# Reshaping a nanobody against TerB

Our target was the tellurite resistance protein TerB from Hungatella, possibly a single domain of it: MAVKDDYVMRMIKDMARVLARLILGKDDINYVLPEDEEFTVIDNLYKKLITMADAGQINEAENILLDELEDRSSEYFEMAASFYLHLNEYDDEFLDSHQYSREEINEGIEHLGKEFGVDLGGAEKWI

We began with this nanobody: QVQLQESGGGLVQAGGSLRLSCAASGRTDSIIQTGWFRQAPGKEREFVATIIYISGGTYYTDSVKGRFTISRDNAKNTVYLQMNSLKPDDTAVYYCAARALDEISPGTYKLKQYWGQGTQVTVSS

Predicted starting complex, target first:
């Protein structure tokens, strides 16, 4: 893994932690599906999106997430941030082979933050 | 809202060491990341090192890895660049940069970038 690739992966995680502090009042994103499978609407959406992304339908999953962005709840924000952190765990080969990129994850986190009042624009280009 | 002042530059022989300091003033509680860049004559400014405040993560460009160390002293609002085993190719003006979150209205934040004036490092062979 090149130094630039490691930096971007870690920057995405750190920016998510900034957003968690400012938007949620938390130290980190801690969204998990409930073990008892009593799923809310947001939990069902998350499970659908992760299943699609794991199967390689990353752009399609992101489009569905963005269509639901009008739900400005903190629960939606935390789920959406967790979606992007899930994508960030894929390696570059998987992302590239499904017409996606680590840069698009960064752009997604920036867009999400901006919709909730935190503009991280320009955070990307130190390396 | 944030002011940065570099110090510690100078003339040093190849193989020597210098420690640069970047002192921050103003809204220092809003800073989330500080880094060092350098610009040699006739070249583009290039990234050298950065420290991310939340995680403490540090990152370096390949040409300085193992020789340079970035560190932070929260109490003094100062970030350091320890430069060891200096080479003539390290000759440049070194700039400190910081990214800080400005609250532009209640509950709304924008990340802004601030720069110092630079400090000259010259490594003689």
């Amino acid at each position: 893994m090149a130094v630039k690739d490691d930096y971007v992966m870690r920057m995405i995680k750190d920016m998510a932690r900034v957003l968690a502090r400012l938007i949620l009042g938390k130290d980190d994103i801690n969204y998990v599906l409930p073990e008892d499978e009593e799923f809310t609407v947001i939990d069902n959406l998350y499970k659908k999106l992760i299943t699609m992304a794991d199967a390689g339908q990353i752009n399609e999953a992101e489009n569905i997430l963005l269509d639901e962005l009008e739900d400005r709840s903190s629960e939606y924000f935390e789920m959406a941030a967790s979606f992007y952190l899930h994508l960030n765990e894929y390696d570059d080969e998987f992302l590239d082979s499904h017409q996606y990129s680590r840069e698009e994850i960064n752009e997604g986190i920036e867009h999400l933050g901006k919709e909730f009042g935190v503009d991280l624009g320009g955070a990307e280009k130190w390396i | 809202q944030v002011q940065l002042q570099e110090s510690g530059g100078g003339l040093v022989q190849a193989g020597g060491s210098l420690r640069l300091s970047c002192a921050a003033s103003g809204r220092t509680d809003s800073i989330i990341q500080t880094g060092w860049f350098r610009q040699a004559p006739g070249k583009e400014r290039e990234f050298v090192a950065t420290i991310i405040y939340i995680s403490g993560g540090t990152y370096y460009t390949d040409s300085v890895k193992g020789r340079f160390t970035i560190s932070r002293d929260n109490a003094k609002n100062t970030v350091y660049l320890q430069m060891n085993s200096l080479k003539p190719d390290d000759t440049a003006v070194y700039y400190c940069a910081a990214r800080a979150l400005d609250e532009i209205s209640p509950g709304t934040y924008k990340l802004k970038q601030y720069w110092g004036q630079g400090t000259q490092v010259t490594v003689s062979s």

All the structures and outcomes here were predicted by computer, and none was measured. Numbering runs sequentially along each chain, not by an antibody scheme.

Picture the site in three parts. A TerB helix running from Tyr7 to Leu22 faced the nanobody's CDR1 and CDR2 loops. A TerB loop, around Gly117 to Leu120, paired backbone to backbone with CDR3. Just beyond it, TerB Trp126 lay among side chains from all three CDRs and the framework.

Each design was built on the best so far, which we'll call the baseline, and compared with it.

## 1. Positions 33 and 113

With Gln33 to Val in CDR1 and Gln113 to Trp in CDR3, predicted binding was weaker. Gln33 had hydrogen-bonded to TerB Tyr7, and Gln113 to TerB Trp126. Both bonds disappeared. The valine still rested against Trp126, but the new tryptophan only grazed TerB Lys125, so the added hydrophobic surface apparently bought little.

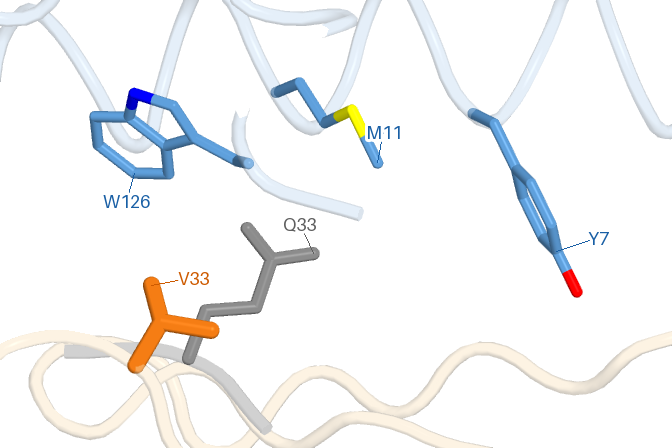
Gln33 to Val beside TerB Tyr7, Met11 and Trp126, with the old side chain gray, the new one orange and target residues blue. Each close-up shows one of several predicted models, with close polar atoms joined by dashes; the description keeps to bonds found in a majority of the models.

## 2. Positions 99 and 113

Arg99 to Glu and Gln113 to Asp, both in CDR3, left predicted binding about the same, and neither was kept. Glu99 stayed against TerB Trp126 but left Ala123, while Asp113 gave up Trp126 for Ala123. Together, these acidic side chains seemed to be tolerated.

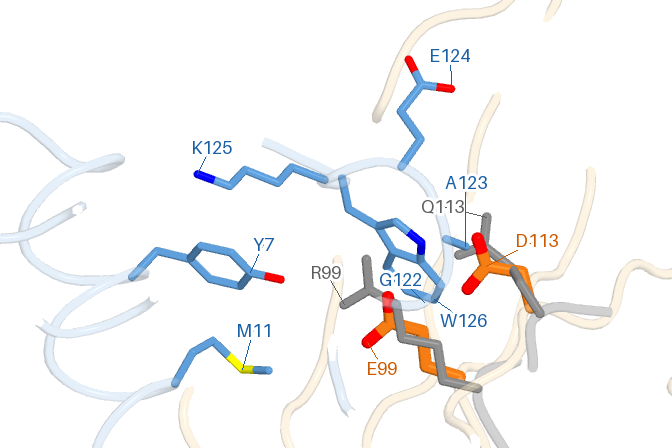
Arg99 to Glu and Gln113 to Asp, near TerB Gly122 through Trp126.

## 3. Positions 35 and 54

Gly35 to Pro in CDR1 and Ile54 to Ala in CDR2 made predicted binding much weaker. Ile54 had lain against TerB Arg17 and Val18, whereas alanine hardly reached that helix. Proline found no stable partner, and the nanobody's Phe37, Phe47 and Thr50 all lost TerB Trp126. Perhaps its rigid ring distorted the surface cradling that tryptophan.

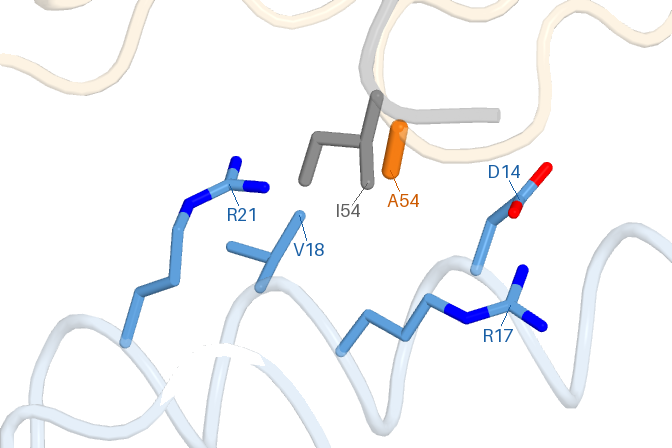
Ile54 to Ala, facing TerB Asp14, Arg17, Val18 and Arg21.

## 4. Positions 99 and 111

Carrying Arg99 to Val and Leu111 to Phe in CDR3, this design was expected to be a much weaker binder. Phenylalanine newly reached TerB Met15 and Val18, but its backbone hydrogen bond to TerB Asp119 was gone, and Val99 lost TerB Ala123. The larger ring may have pushed the paired backbones apart.

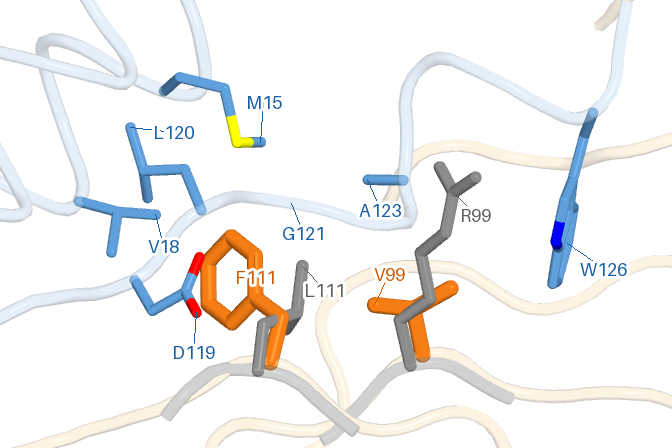
Leu111 to Phe and Arg99 to Val, with TerB Met15, Val18, Asp119 and Trp126.

## 5. Positions 35 and 107

Next came Gly35 to Tyr in CDR1 and Gly107 to Arg in CDR3, and predicted binding was weaker. Where glycine had only brushed TerB Trp126, tyrosine pressed against it and Ile127. But the nanobody's Gln33, Phe47 and Thr50 lost Trp126, suggesting that tyrosine took space the tryptophan needed. Arg107 remained peripheral.

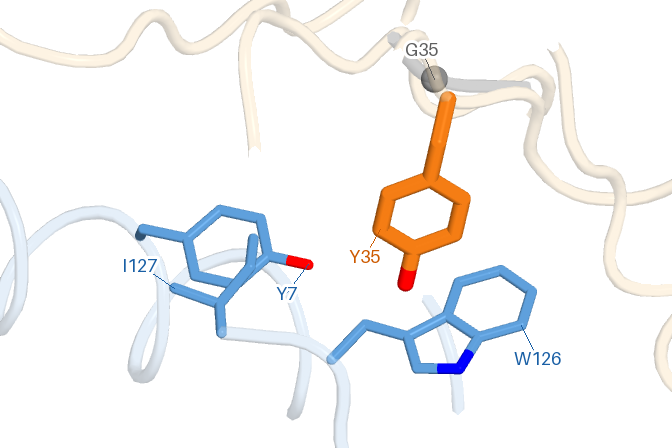
Gly35 to Tyr, with TerB Tyr7, Trp126 and Ile127.

## 6. Positions 32 and 59

With Ile32 to Phe in CDR1 and Tyr59 to Arg in CDR2, predicted binding was stronger, and both entered the baseline. Ile32 had scarcely reached the TerB helix; phenylalanine settled against its Met11, Asp14, Met15 and Val18, plausibly filling a largely hydrophobic gap. Arg59 kept TerB Tyr7 and traded Arg10 for Ile127, while the CDR2 backbone gained hydrogen bonds to TerB Arg10 and Asp14. We can't credit either substitution alone.

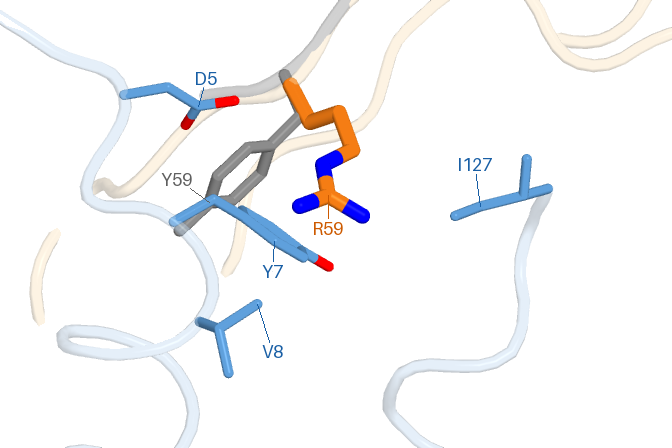
Tyr59 to Arg near TerB Asp5, Tyr7 and Ile127, with the old binder laid onto the new pose.

## 7. Positions 59 and 111

Arg59 to Ser in CDR2 and Leu111 to Ile in CDR3 gave much weaker predicted binding. Serine lost TerB Ile127, though it hydrogen-bonded to Arg10. Isoleucine preserved the backbone bond to TerB Asp119. Those local changes hardly explained so large a drop, but elsewhere the nanobody's Phe32 lost TerB Asp14 and Val18, hinting at a poorer fit along the helix.

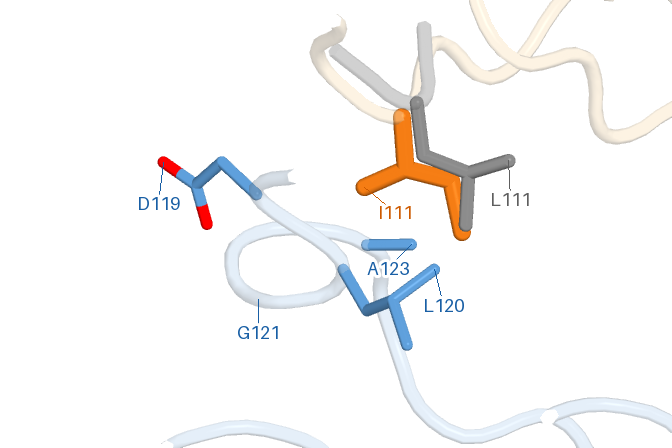
Leu111 to Ile, beside TerB Asp119, Leu120, Gly121 and Ala123.

## 8. Positions 52 and 99

Carrying Ile52 to Leu in CDR2 and Arg99 to Glu in CDR3, this design was expected to be a stronger binder, and it became the baseline. Leucine kept TerB Tyr7, Arg10 and Met11 but released Asp14. Glutamate stayed against TerB Trp126 without arginine's hydrogen bonds to the Gly122 and Ala123 backbone. Meanwhile, the nanobody's Thr50 replaced Gln113 as the hydrogen-bond partner of Trp126. Leucine's shape may have suited the helix better, but the contacts offered no clear explanation.

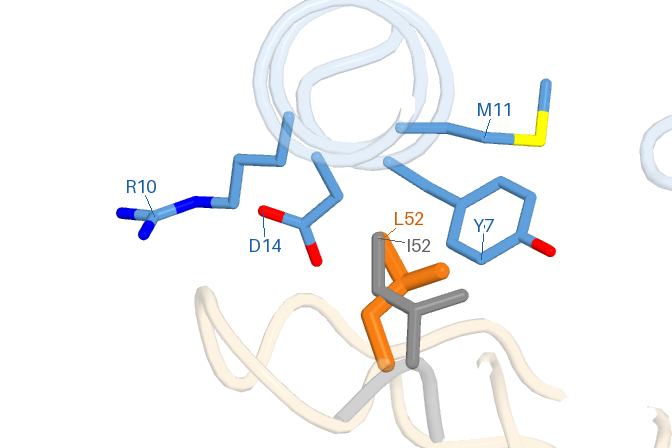
Ile52 to Leu, with TerB Tyr7, Arg10, Met11 and Asp14.

## 9. Positions 55 and 111

After Ser55 to Asp in CDR2 and Leu111 to Asn in CDR3, predicted binding was much weaker. Aspartate formed salt bridges with TerB Arg10 and Arg17, but put a negative charge beside Asp14, serine's former hydrogen-bond partner. Asparagine added hydrogen bonds to the TerB loop while losing Ala123, and the nanobody's Phe32 lost much of its hold on the helix. Charge repulsion and lost hydrophobic packing may have outweighed the new polar contacts.

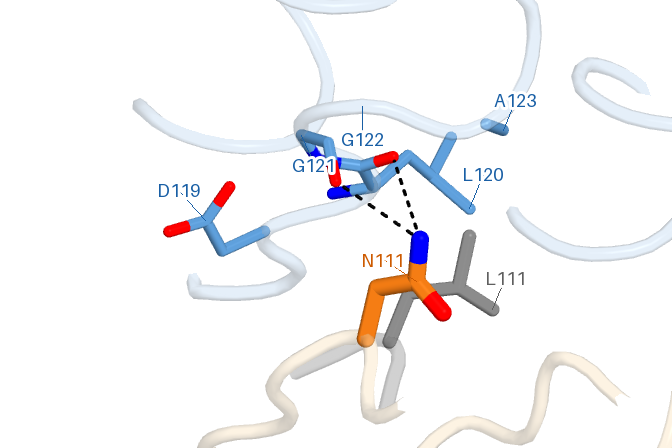
Leu111 to Asn, along TerB Asp119 through Ala123.

## 10. Positions 52 and 99

Leu52 to Phe in CDR2 and Glu99 to Gln in CDR3 made predicted binding weaker. Phenylalanine kept TerB Tyr7 and Met11 but lost Arg10, and the baseline's salt bridge between nanobody Arg59 and TerB Asp5 disappeared. Glutamine held TerB Trp126 and added a hydrogen bond to the Gly122 backbone. The bulkier ring possibly unsettled CDR2.

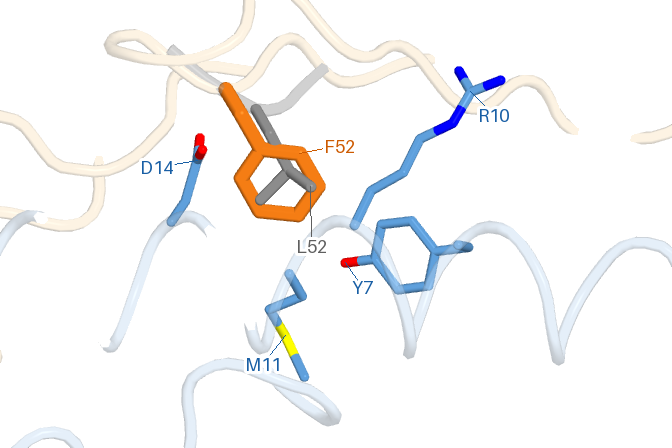
Leu52 to Phe, facing TerB Tyr7, Arg10, Met11 and Asp14.

## 11. Positions 52 and 111

The design combining Leu52 to Tyr in CDR2 with Leu111 to Asn in CDR3 was expected to be a much weaker binder. These leucines had rested on the TerB helix and loop respectively, so more polar replacements may have disturbed both patches. The complex could not be modelled reliably, leaving us no new contacts to interpret.

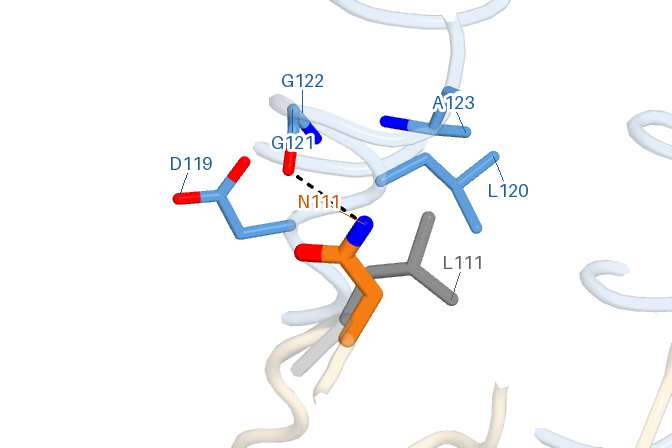
Leu111 to Asn, drawn with TerB Asp119 through Ala123.

## 12. Positions 33 and 59

With Gln33 to Asn in CDR1 and Arg59 to Tyr in CDR2, predicted binding was essentially unchanged, and the baseline stood. The shorter asparagine kept TerB Trp126 but lost hydrogen bonds to Tyr7 and the Ala123 backbone. Tyrosine exchanged the salt bridge to TerB Asp5 for packing against Val3 and Lys4. Gains and losses may have cancelled.

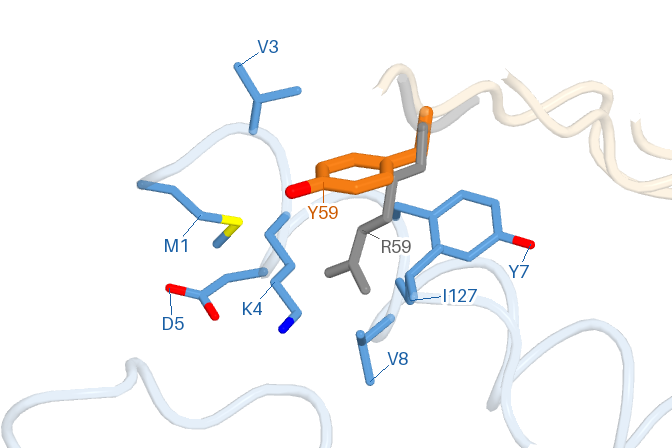
Arg59 to Tyr, near TerB Val3, Lys4, Asp5, Tyr7 and Ile127.

## 13. Positions 55 and 101

Ser55 to Thr in CDR2 and Leu101 to Ile in CDR3 left predicted binding about level, and were not carried forward. Threonine retained a hydroxyl and the hydrogen bonds to TerB Asp14, while also reaching Lys13. Isoleucine moved from TerB Leu120 to Val18, one hydrophobic partner for another. Preserving the chemistry probably explained the even result.

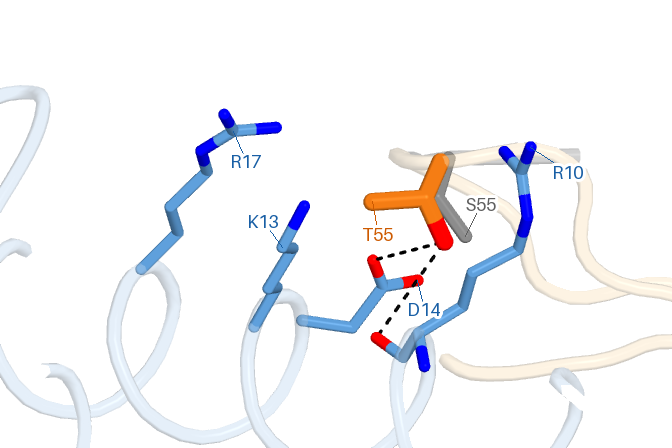
Ser55 to Thr, with TerB Arg10, Lys13, Asp14 and Arg17.

## 14. Positions 52 and 59

Pairing Leu52 to Phe with Arg59 to Tyr, both in CDR2, gave weaker predicted binding. Phenylalanine touched the same TerB residues as leucine had, while tyrosine gained TerB Val3 and lost the Asp5 salt bridge. The nanobody's Ile54 shifted from TerB Asp14 toward Val18 and Arg21. Alongside designs 10 and 12, this cast suspicion on the ring at 52, without isolating it.

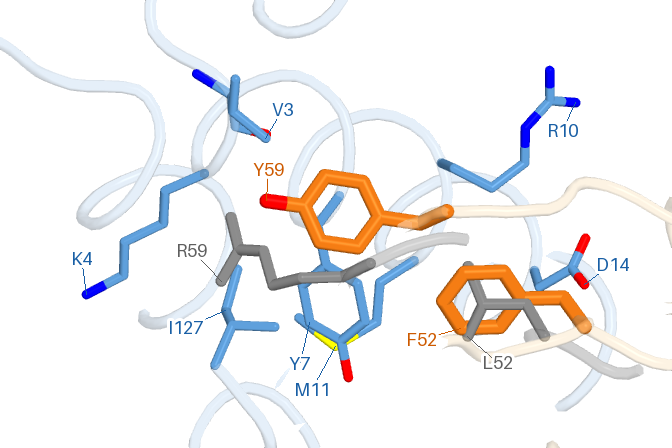
Arg59 to Tyr and Leu52 to Phe, with TerB Val3, Tyr7, Arg10, Met11 and Ile127.

## 15. Positions 52 and 101

With Leu52 to Val in CDR2 and Leu101 to Phe in CDR3, the design was expected to be a weaker binder. Phenylalanine extended beyond TerB Leu120 to Val18, Leu22 and Val118. Valine, however, gave up TerB Tyr7, Arg10 and Met11 for Asp14, and the nanobody's Gln33 and Thr50 lost contacts with Tyr7. Valine may simply have been too short.

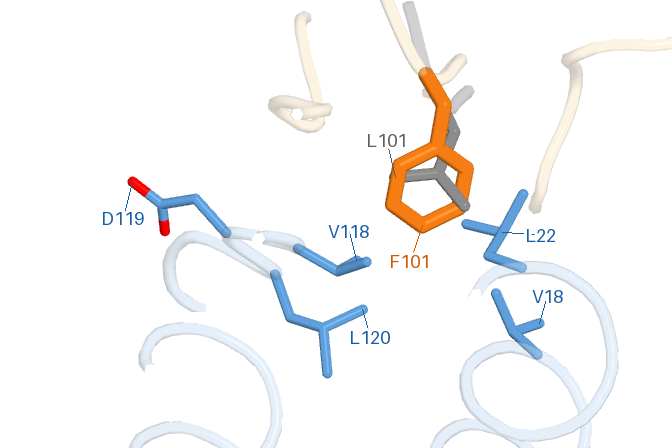
Leu101 to Phe, among TerB Val18, Leu22, Val118 and Leu120.

## What TerB wants from a binder

The best was design 8, carrying Ile32 to Phe, Ile52 to Leu, Tyr59 to Arg and Arg99 to Glu. Its interface was confidently modelled, and its predicted binding was much stronger than the starting nanobody's.

Here is its sequence: QVQLQESGGGLVQAGGSLRLSCAASGRTDSIFQTGWFRQAPGKEREFVATILYISGGTRYTDSVKGRFTISRDNAKNTVYLQMNSLKPDDTAVYYCAAEALDEISPGTYKLKQYWGQGTQVTVSS

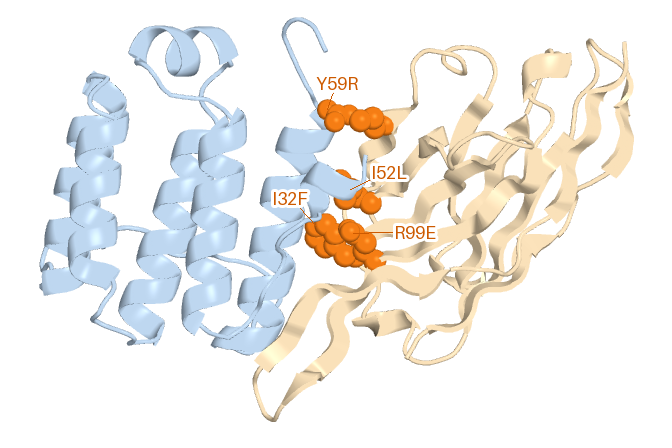
The final complex, with TerB pale blue, the nanobody pale orange and the side chains that differ from the start as orange spheres.

So what should we take away? Substitutions always came in pairs, so lessons about single positions remain inferences. Against the TerB helix, the predictions favored an aromatic ring at nanobody position 32, leucine at 52, isoleucine at 54 and a small hydroxyl side chain at 55. Arginine suited 59, although tyrosine was tolerated in one pairing.

Along the TerB loop, they favored keeping the backbone pairing and hydrophobic packing of nanobody Tyr109 and Leu111. Around TerB Trp126, they favored a cradle of nanobody Gln33, Phe37, Thr50, Ala97, Glu99 and Gln113, with Gly35 leaving room.

They argued against replacing that glycine, against aromatic rings or valine at 52, and against a negative charge at 55 beside TerB Asp14. Above all, they favored leaving nanobody Leu111 alone: every design that replaced it was expected to be a much weaker binder, even when new contacts appeared.